Study Guide: A Nanobody on the Helices and Loops of an HMA Domain

The surface covered here belongs to an HMA domain-containing protein. It is built from two helices and nearby loops, with greasy patches set among charged and polar side chains. HMA domains are best known for binding heavy metals. The binder is a nanobody, and both chains are numbered sequentially from the first residue shown. Every structure is modelled, and each effect on binding is a computational call, based on how a structure prediction model rated the interface; nothing is measured.

Target, HMA domain-containing protein: MTTVDALYRYSVPPTEAAVLALNNLREVYGVRRLTIDVAAKTVRVEYDATRFGEPVVRQLLRRAGLQIAEPETLVLPAPPPSPPAQPVSAPAKA

Starting nanobody: EVQLVESGGGVVQPGGSLRLSCVASRISVSDLVIAWYRQTPGNQRDWLATILFEDHTNYADSVKGRFTVSRDNAKNTVYLQMNSLRPEDTALYYCRDILYNYWGQGTLVTVSS

Predicted structure:
């Protein structure tokens, strides 16, 4: 289990260009899922922590044009990373 | 609009080396996420390598240890250094900016004796 969730709140709605760039981040090796929640003003990124860390994820989002509120990574009452009690590499590949 | 132009392809013998260049215009390469791909006729483009911020790099297993990606911000260029080339490395090589999904035109690499 190498996937990590990171949740980022933004303060300014992303432009159309930024939304397109954010969607393209799914094609970066190591990014597993990226979800934009307009109602919550958040972007959730699931990524392979063995490929890069949270600072790289944050910079990818900023370069795509996301204006992250209060530059901190918050896992606000975020679900726990889906560990079946064993954080091992890829046992249950969905 | 970002424009990417590849160069440096050519004919090389097995075991040889080439360095490909990907020059960006209208935006600094330090603001881009550049990846290299290659394509043989009739096949999809295969991902080879990506260079991220702070020179963080990732490689496909097929080229790890032989290919190195690097960035020169002063020249606004990303390089792909290809060493120990093999006939199966013969392909059209592309660079791509993932953030804005721009592709270069490709540069041909032929590895043959």

In the starting model, the binder's CDR1 residue Asp31 and CDR3 residue Arg96 form salt bridges with the target's Arg63 and Glu27. Binder Leu52, in CDR2, packs against target Phe52, while binder Leu99, in CDR3, nestles against target Leu25, Arg63 and Ala64. This design is the first running best.

1. Could Ser30Asp/Asn58Leu/Ile98Ser/Tyr100Leu cost the binder some of its grip on the target? In the running best, CDR2 residue Asn58 packs on the target's Tyr29 and Arg51, and CDR3 residue Ile98 on its Glu27 and Val28. Ser30 and Tyr100 make only slight contact.
Prediction: Yes, the grip loosens, and the running best stays. The model cannot place this mutant confidently, so its new contacts are unknown. One possible reason is that Leu58 lacks the polar amide Asn58 offers near target Arg51, but four mutations share the result.

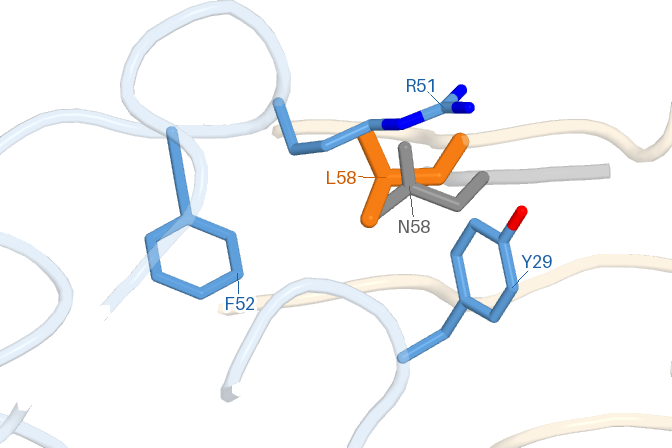
Asn58Leu in close-up, with the old side chain gray, the new one orange and the target's Tyr29, Arg51 and Phe52 blue. These views use one predicted model apiece and draw its polar contacts as dashes; the text follows the consensus of the predictions, so the two can differ.

2. Is the Leu52Ile/Asp55Gly/Asn58Asp/Ile98Lys variant a stronger binder than the running best? Leu52 packs on target Phe52, Asn58 on target Tyr29 and Arg51, and Ile98 on target Glu27 and Val28. Asp55 has no steady contact.
Prediction: No, far weaker; the mutant is dropped. No reliable placement emerges. Lys98 may be part of the trouble, since it puts a charge where a greasy side chain met target Val28, though the mutations are not separated.

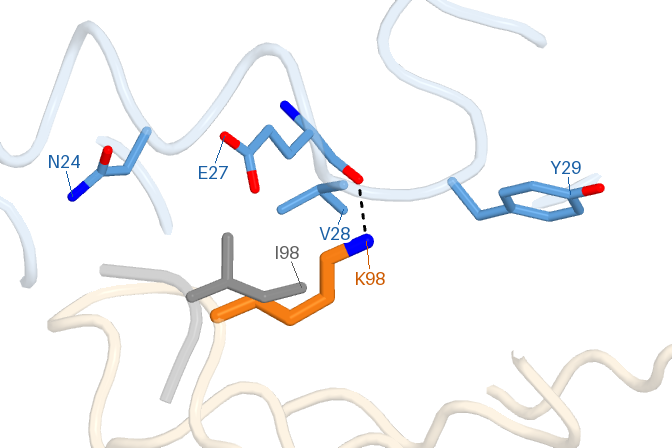
Ile98Lys in close-up, with the target's Asn24, Glu27, Val28 and Tyr29.

3. Is Val33Ile/Leu52Ile/Asn58Ile/Ile98Lys expected to be affinity-enhancing or affinity-reducing? Val33, in CDR1, lightly touches target Val28 and Leu60. Leu52, Asn58 and Ile98 hold the contacts described in the previous question.
Prediction: Expected to be reducing, so the running best is unchanged. Again the model offers no trustworthy pose. Ile58, a pure hydrocarbon, cannot replace Asn58's polar group beside target Arg51; that is a plausible cause, not an isolated one.

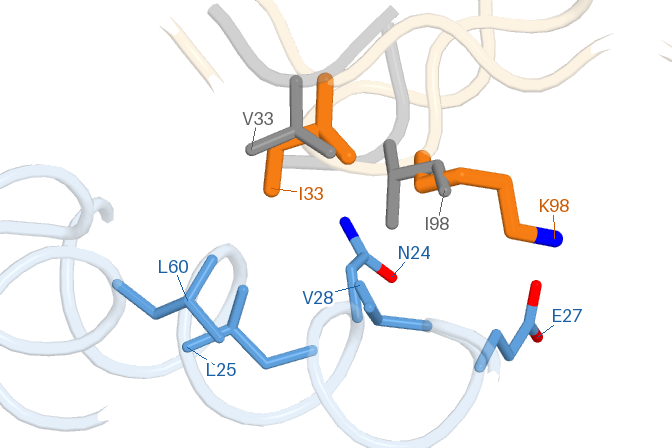
Ile98Lys and Val33Ile in close-up, with the target's Asn24, Leu25, Glu27, Val28 and Leu60.

4. Explain how Asp31Asn/Leu52Met/Arg96Gln/Asn101Asp changes binding to the target. Asp31 and Arg96 carry the salt bridges to target Arg63 and Glu27, Leu52 packs on target Phe52, and Asn101, in CDR3, just brushes target Asn24.
Prediction: It erodes binding badly, and none of the four is kept. The mutant's placement is too uncertain to read contacts from. A likely contributor is Gln96, which is neutral and cannot keep a charge pair with target Glu27.

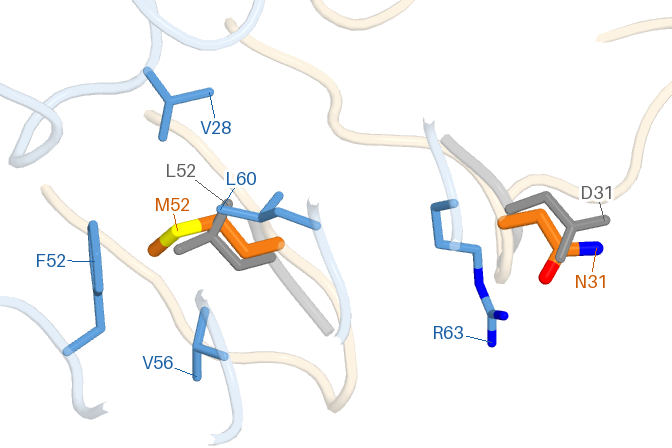
Leu52Met and Asp31Asn, the variant laid onto the earlier design's pose, with the target's Val28, Phe52, Val56, Leu60 and Arg63.

5. Assuming the Arg96Leu variant were built, would it beat the running best at binding the target? Arg96 forms the salt bridge with target Glu27, and this time it changes alone.
Prediction: Probably not; it would fall far short, and Arg96 stays. The confident pose disappears with this one mutation. The natural inference is that uncharged Leu96 leaves target Glu27 without its partner.

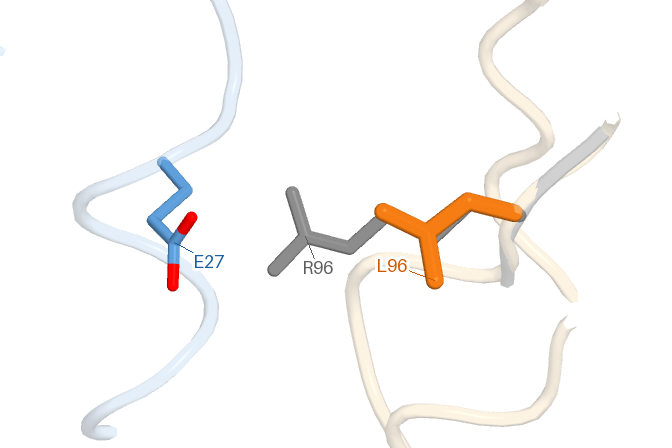
Arg96Leu, the variant laid onto the earlier design's pose, with the target's Glu27.

6. Could Ile98Leu/Asn101Arg cost the binder some of its grip on the target? Ile98 packs on target Glu27 and Val28, and Asn101 grazes target Asn24.
Prediction: Yes, the grip loosens greatly; both mutations are discarded. The model finds no dependable pose. Leu and Ile are both greasy and similar in size, and Asn101 does little in the running best, so the contacts do not explain so large a drop.

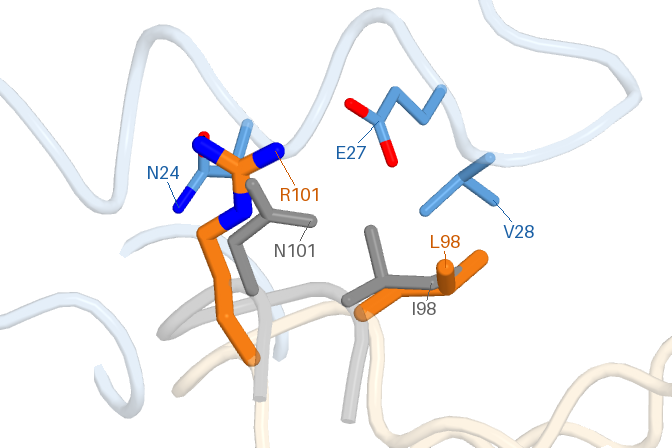
Ile98Leu and Asn101Arg in close-up, with the target's Asn24, Glu27 and Val28.

7. Is the Asp31Ser/Phe53Tyr/His56Val/Ile98Thr variant a stronger binder than the running best? Asp31 has its salt bridge with target Arg63. Phe53, in CDR2, packs on target Gln59, Leu60 and Arg63. His56, also in CDR2, hydrogen-bonds to the backbone of target Arg51 and packs on target Phe52. Ile98 packs on target Glu27 and Val28.
Prediction: Yes, stronger; all four mutations carry forward. Ser31 trades the salt bridge for a hydrogen bond to Arg63, while Tyr53 and Thr98 keep their predecessors' packing. Val56 still packs on Phe52, and Tyr100 gains a hydrogen bond to the backbone of Arg63. Greasy Val56 may suit aromatic Phe52 better than His did, but the credit is shared.

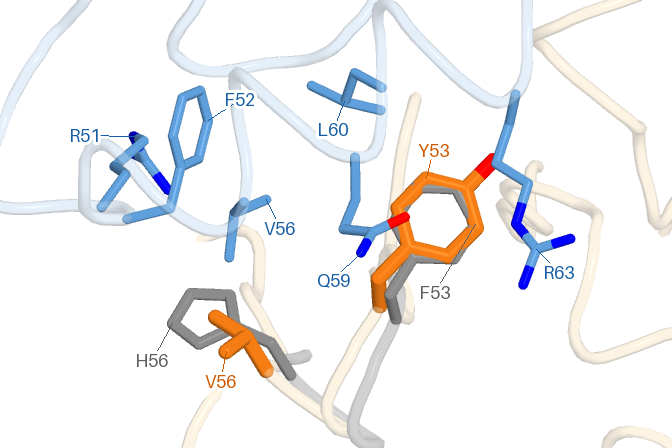
Phe53Tyr and His56Val in close-up, with the target's Arg51, Phe52, Val56, Gln59, Leu60 and Arg63.

8. Is Asn58Tyr expected to be affinity-enhancing or affinity-reducing? In the new running best, Asn58 hydrogen-bonds to target Arg51, both to its backbone and to its side chain, and packs on it.
Prediction: Expected to be strongly reducing, so Asn58 stays. The mutant has no confident placement. As the only change, it points to position 58 itself: the bulky Tyr ring probably cannot stand in for the compact amide.

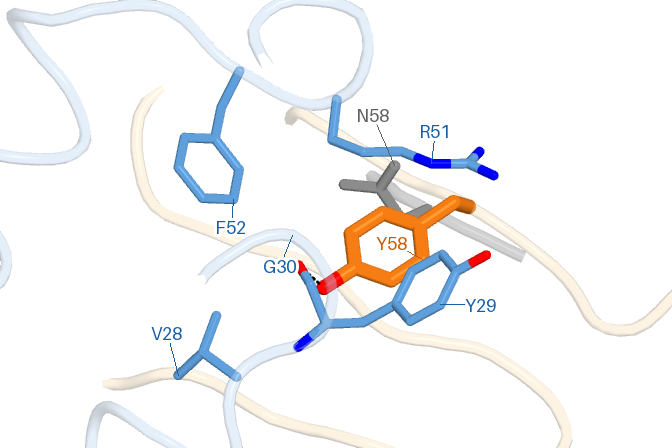
Asn58Tyr in close-up, with the target's Val28, Tyr29, Gly30, Arg51 and Phe52.

9. Explain how Tyr100Trp changes binding to the target. Tyr100, in CDR3, hydrogen-bonds to the backbone of target Arg63.
Prediction: It boosts binding, and Trp100 joins the running best. The hydrogen bond goes, and Trp100 packs on target Ala21 instead. The larger, greasier aromatic surface probably more than repays the lost polar contact.

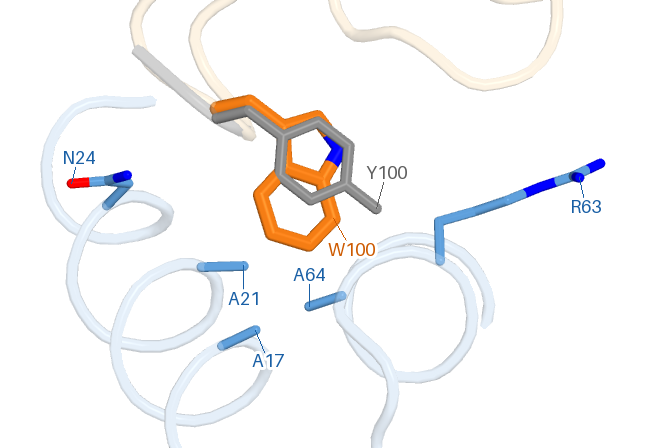
Tyr100Trp in close-up, with the target's Ala17, Ala21, Asn24, Arg63 and Ala64.

10. Assuming the Trp100Tyr/Asn101Asp variant were built, would it beat the running best at binding the target? Trp100 packs on target Ala21, and Asn101 barely reaches target Asn24.
Prediction: Probably not; it would fall short, and Trp100 and Asn101 remain. Tyr100 regains its hydrogen bond to the backbone of Arg63, Asp101 still only grazes Asn24, and Leu99 loses its packing on target Ala64. Giving up Trp's greasy contact is the likely cost, though Asp101 may contribute.

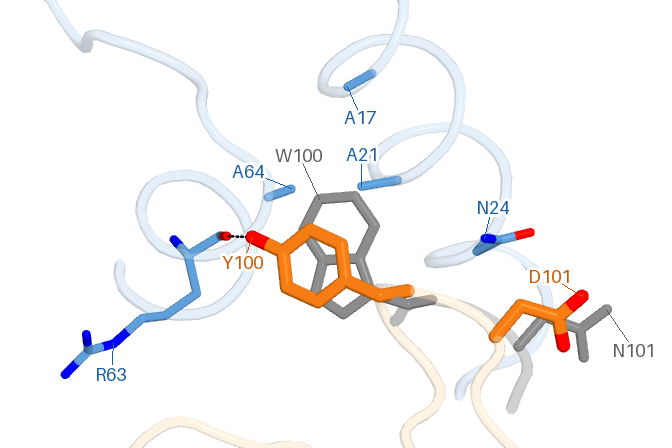
Trp100Tyr and Asn101Asp in close-up, with the target's Ala17, Ala21, Asn24, Arg63 and Ala64.

11. Could Leu52Phe/Tyr59Asn cost the binder some of its grip on the target? Leu52 packs on target Phe52 and Val56, and Tyr59, in CDR2, lightly touches target Arg51.
Prediction: Yes, the grip loosens; neither mutation is kept. Binder Phe52 reaches more of the target, packing on Val28, Phe52, Val56 and Leu60. Asn59 makes a backbone hydrogen bond to Arg51, and Arg96 adds packing on Glu27. However, Asn58 loses its hydrogen bond to Arg51's backbone, and Trp100 its packing on Ala21. Perhaps the bigger ring gains contact at its neighbors' expense.

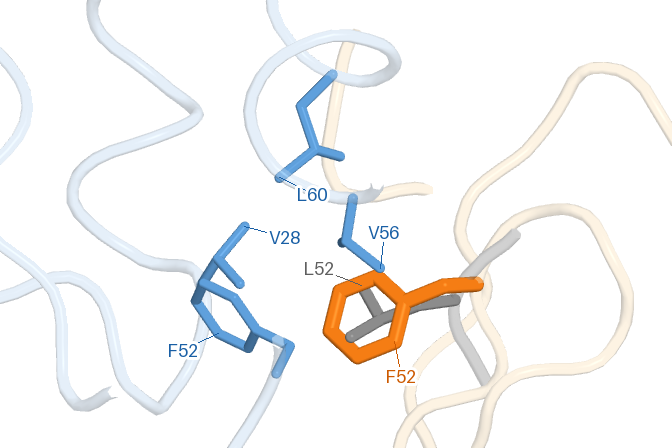
Leu52Phe in close-up, with the target's Val28, Phe52, Val56 and Leu60.

12. Is the Ser31Asp/Val56Asn/Asn58Tyr/Leu99Asn variant a stronger binder than the running best? Ser31 now only skims target Arg63, and binder Val56 packs on target Val56. Asn58 holds Arg51 through hydrogen bonds and packing. Leu99 packs on target Ala21, Leu25, Arg63 and Ala64, with a backbone hydrogen bond to Asn24.
Prediction: No, far weaker; the running best stands. No pose can be trusted. Asn99 would set a polar group in a largely greasy pocket, a plausible fault, but Asn58Tyr already fails alone in question 8.

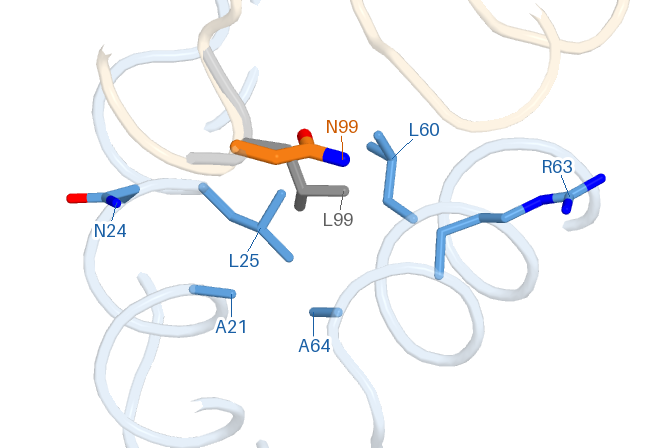
Leu99Asn, the variant laid onto the earlier design's pose, with the target's Ala21, Asn24, Leu25, Leu60, Arg63 and Ala64.

13. Is Tyr53Leu/Val56Ile/Asn58Tyr/Arg96Asn expected to be affinity-enhancing or affinity-reducing? Tyr53 packs on target Gln59, Leu60 and Arg63, and binder Val56 on target Val56. Asn58 bonds to and packs on Arg51, and Arg96 keeps its salt bridge with Glu27.
Prediction: Expected to be strongly reducing, so all four are rejected. The model is unsure where the mutant sits. Neutral Asn96 cannot maintain the charge pair with Glu27, which probably matters, but the combination hides each share.

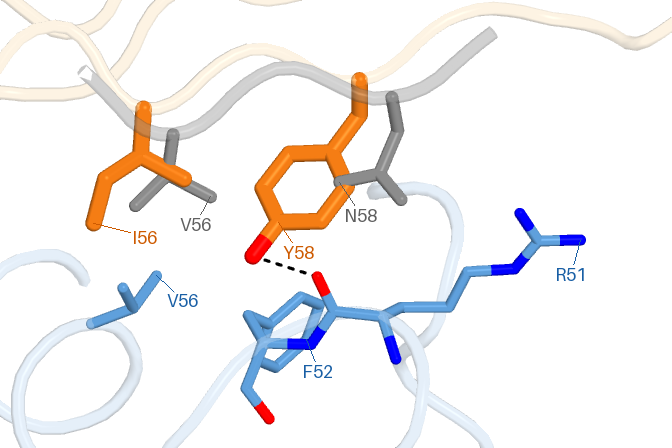
Asn58Tyr and Val56Ile in close-up, with the target's Arg51, Phe52 and Val56.

14. Explain how Tyr53Ser/Thr98Ile changes binding to the target. Tyr53 packs on target Gln59, Leu60 and Arg63, and Thr98 on target Glu27 and Val28.
Prediction: It boosts binding, and both mutations carry forward. Ser53 hardly meets Arg63, and Ile98 packs on Val28. Elsewhere, Leu32 and Leu52 gain backbone hydrogen bonds to Arg63, Leu52 also packs on Leu60, and Asn58 loses its hydrogen bond to Arg51's side chain. Ile is greasier than Thr and may suit Val28 better; which mutation matters more is unresolved.

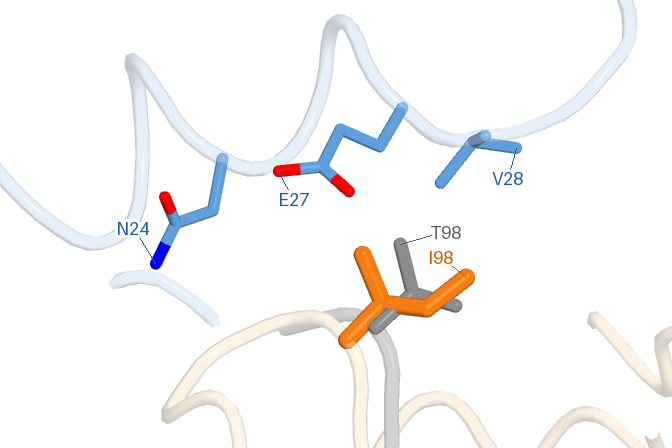
Thr98Ile in close-up, with the target's Asn24, Glu27 and Val28.

15. Assuming the Ser30Thr variant were built, would it beat the running best at binding the target? Ser30, in CDR1, barely meets target Arg63.
Prediction: Probably not; they'd be about even, and Ser30 is retained. Thr30 touches Arg63 just as lightly. Leu52, Asn58 and Leu99 gain packing on Val28, Tyr29 and Ala21, while Asn58 loses its hydrogen bond to Arg51's backbone. Ser and Thr are small and chemically alike, so a small effect at this edge makes sense.

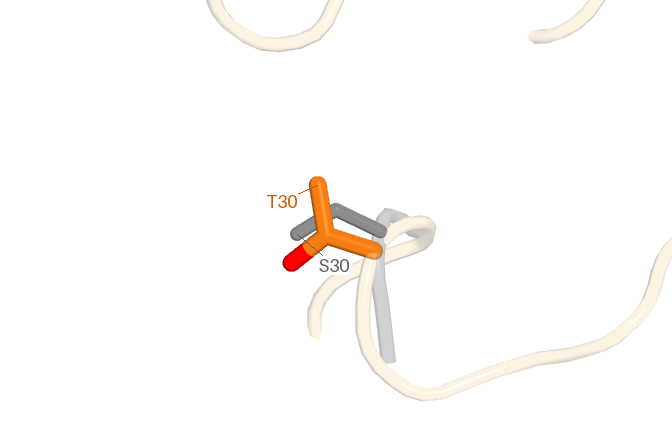
Ser30Thr in close-up, the old binder laid onto the new pose, with no target residue close enough to be drawn.

16. Could Ser30Gly/Val33Phe/Leu52Trp/Asn58Val cost the binder some of its grip on the target? Ser30 barely touches Arg63, and Val33 lightly meets target Val28, Leu60 and Arg63. Leu52 packs on target Phe52, Val56 and Leu60, with a backbone hydrogen bond to Arg63. Asn58 packs on Arg51 and hydrogen-bonds to its backbone.
Prediction: Yes, the grip loosens greatly, and the running best is unchanged. No credible pose results. Val58 has no polar side chain to renew the bond to Arg51, a likely contributor among four.

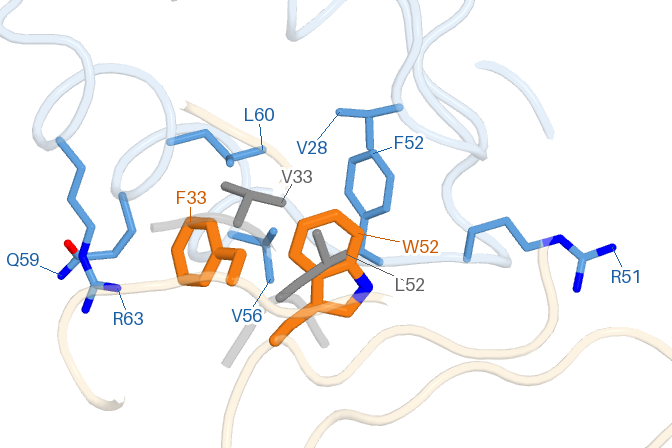
Leu52Trp and Val33Phe in close-up, with the target's Val28, Arg51, Phe52, Val56, Gln59, Leu60 and Arg63.

The overall best is therefore the mutant from question 14. Relative to the start it carries Asp31Ser/Phe53Ser/His56Val/Tyr100Trp, with Ile98 restored, and it is predicted to bind far better than the starting design.

Final nanobody: EVQLVESGGGVVQPGGSLRLSCVASRISVSSLVIAWYRQTPGNQRDWLATILSEDVTNYADSVKGRFTVSRDNAKNTVYLQMNSLRPEDTALYYCRDILWNYWGQGTLVTVSS

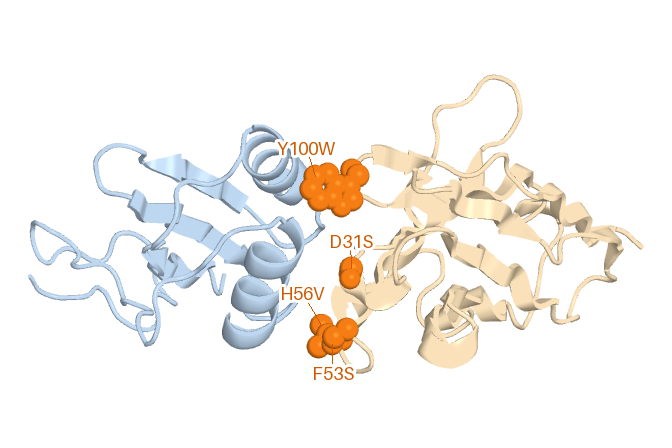
The whole final complex, with the target pale blue, the binder pale orange and the side chains that differ from the start shown as orange spheres.

What does this target want from a binder? The predictions favor a positive charge at binder position 96 to pair with target Glu27: Leu fails there alone, and Gln and Asn fail in company. They favor Asn at 58, where its compact amide can bond to target Arg51. Tyr fails there alone, and Leu, Asp, Ile and Val all sit in losing groups.

Position 100 favors a large, greasy aromatic against target Ala17 and Ala21; Trp beats Tyr in a single change. Leu99 suits the neighboring pocket, though its one replacement, Asn, was tested only in a group. Leu is also the safest choice at 52, facing target Phe52, Val56 and Leu60, since Ile, Met, Phe and Trp all appear in losing groups.

At 98, Ile is in the best design and Thr is tolerated, while Lys, Ser and Leu appear only in losing combinations. Val at 56 arrives with a winning group, and Asn and Ile there with losing ones. Positions 31 and 53 look more forgiving: small Ser serves at both, even without the original salt bridge or aromatic packing. Ser30 can become Thr with little effect.

The predictions advise against neutralizing Arg96, replacing the amide at 58, or trusting a larger side chain merely because it touches more. Where mutations came together, these lessons remain tentative.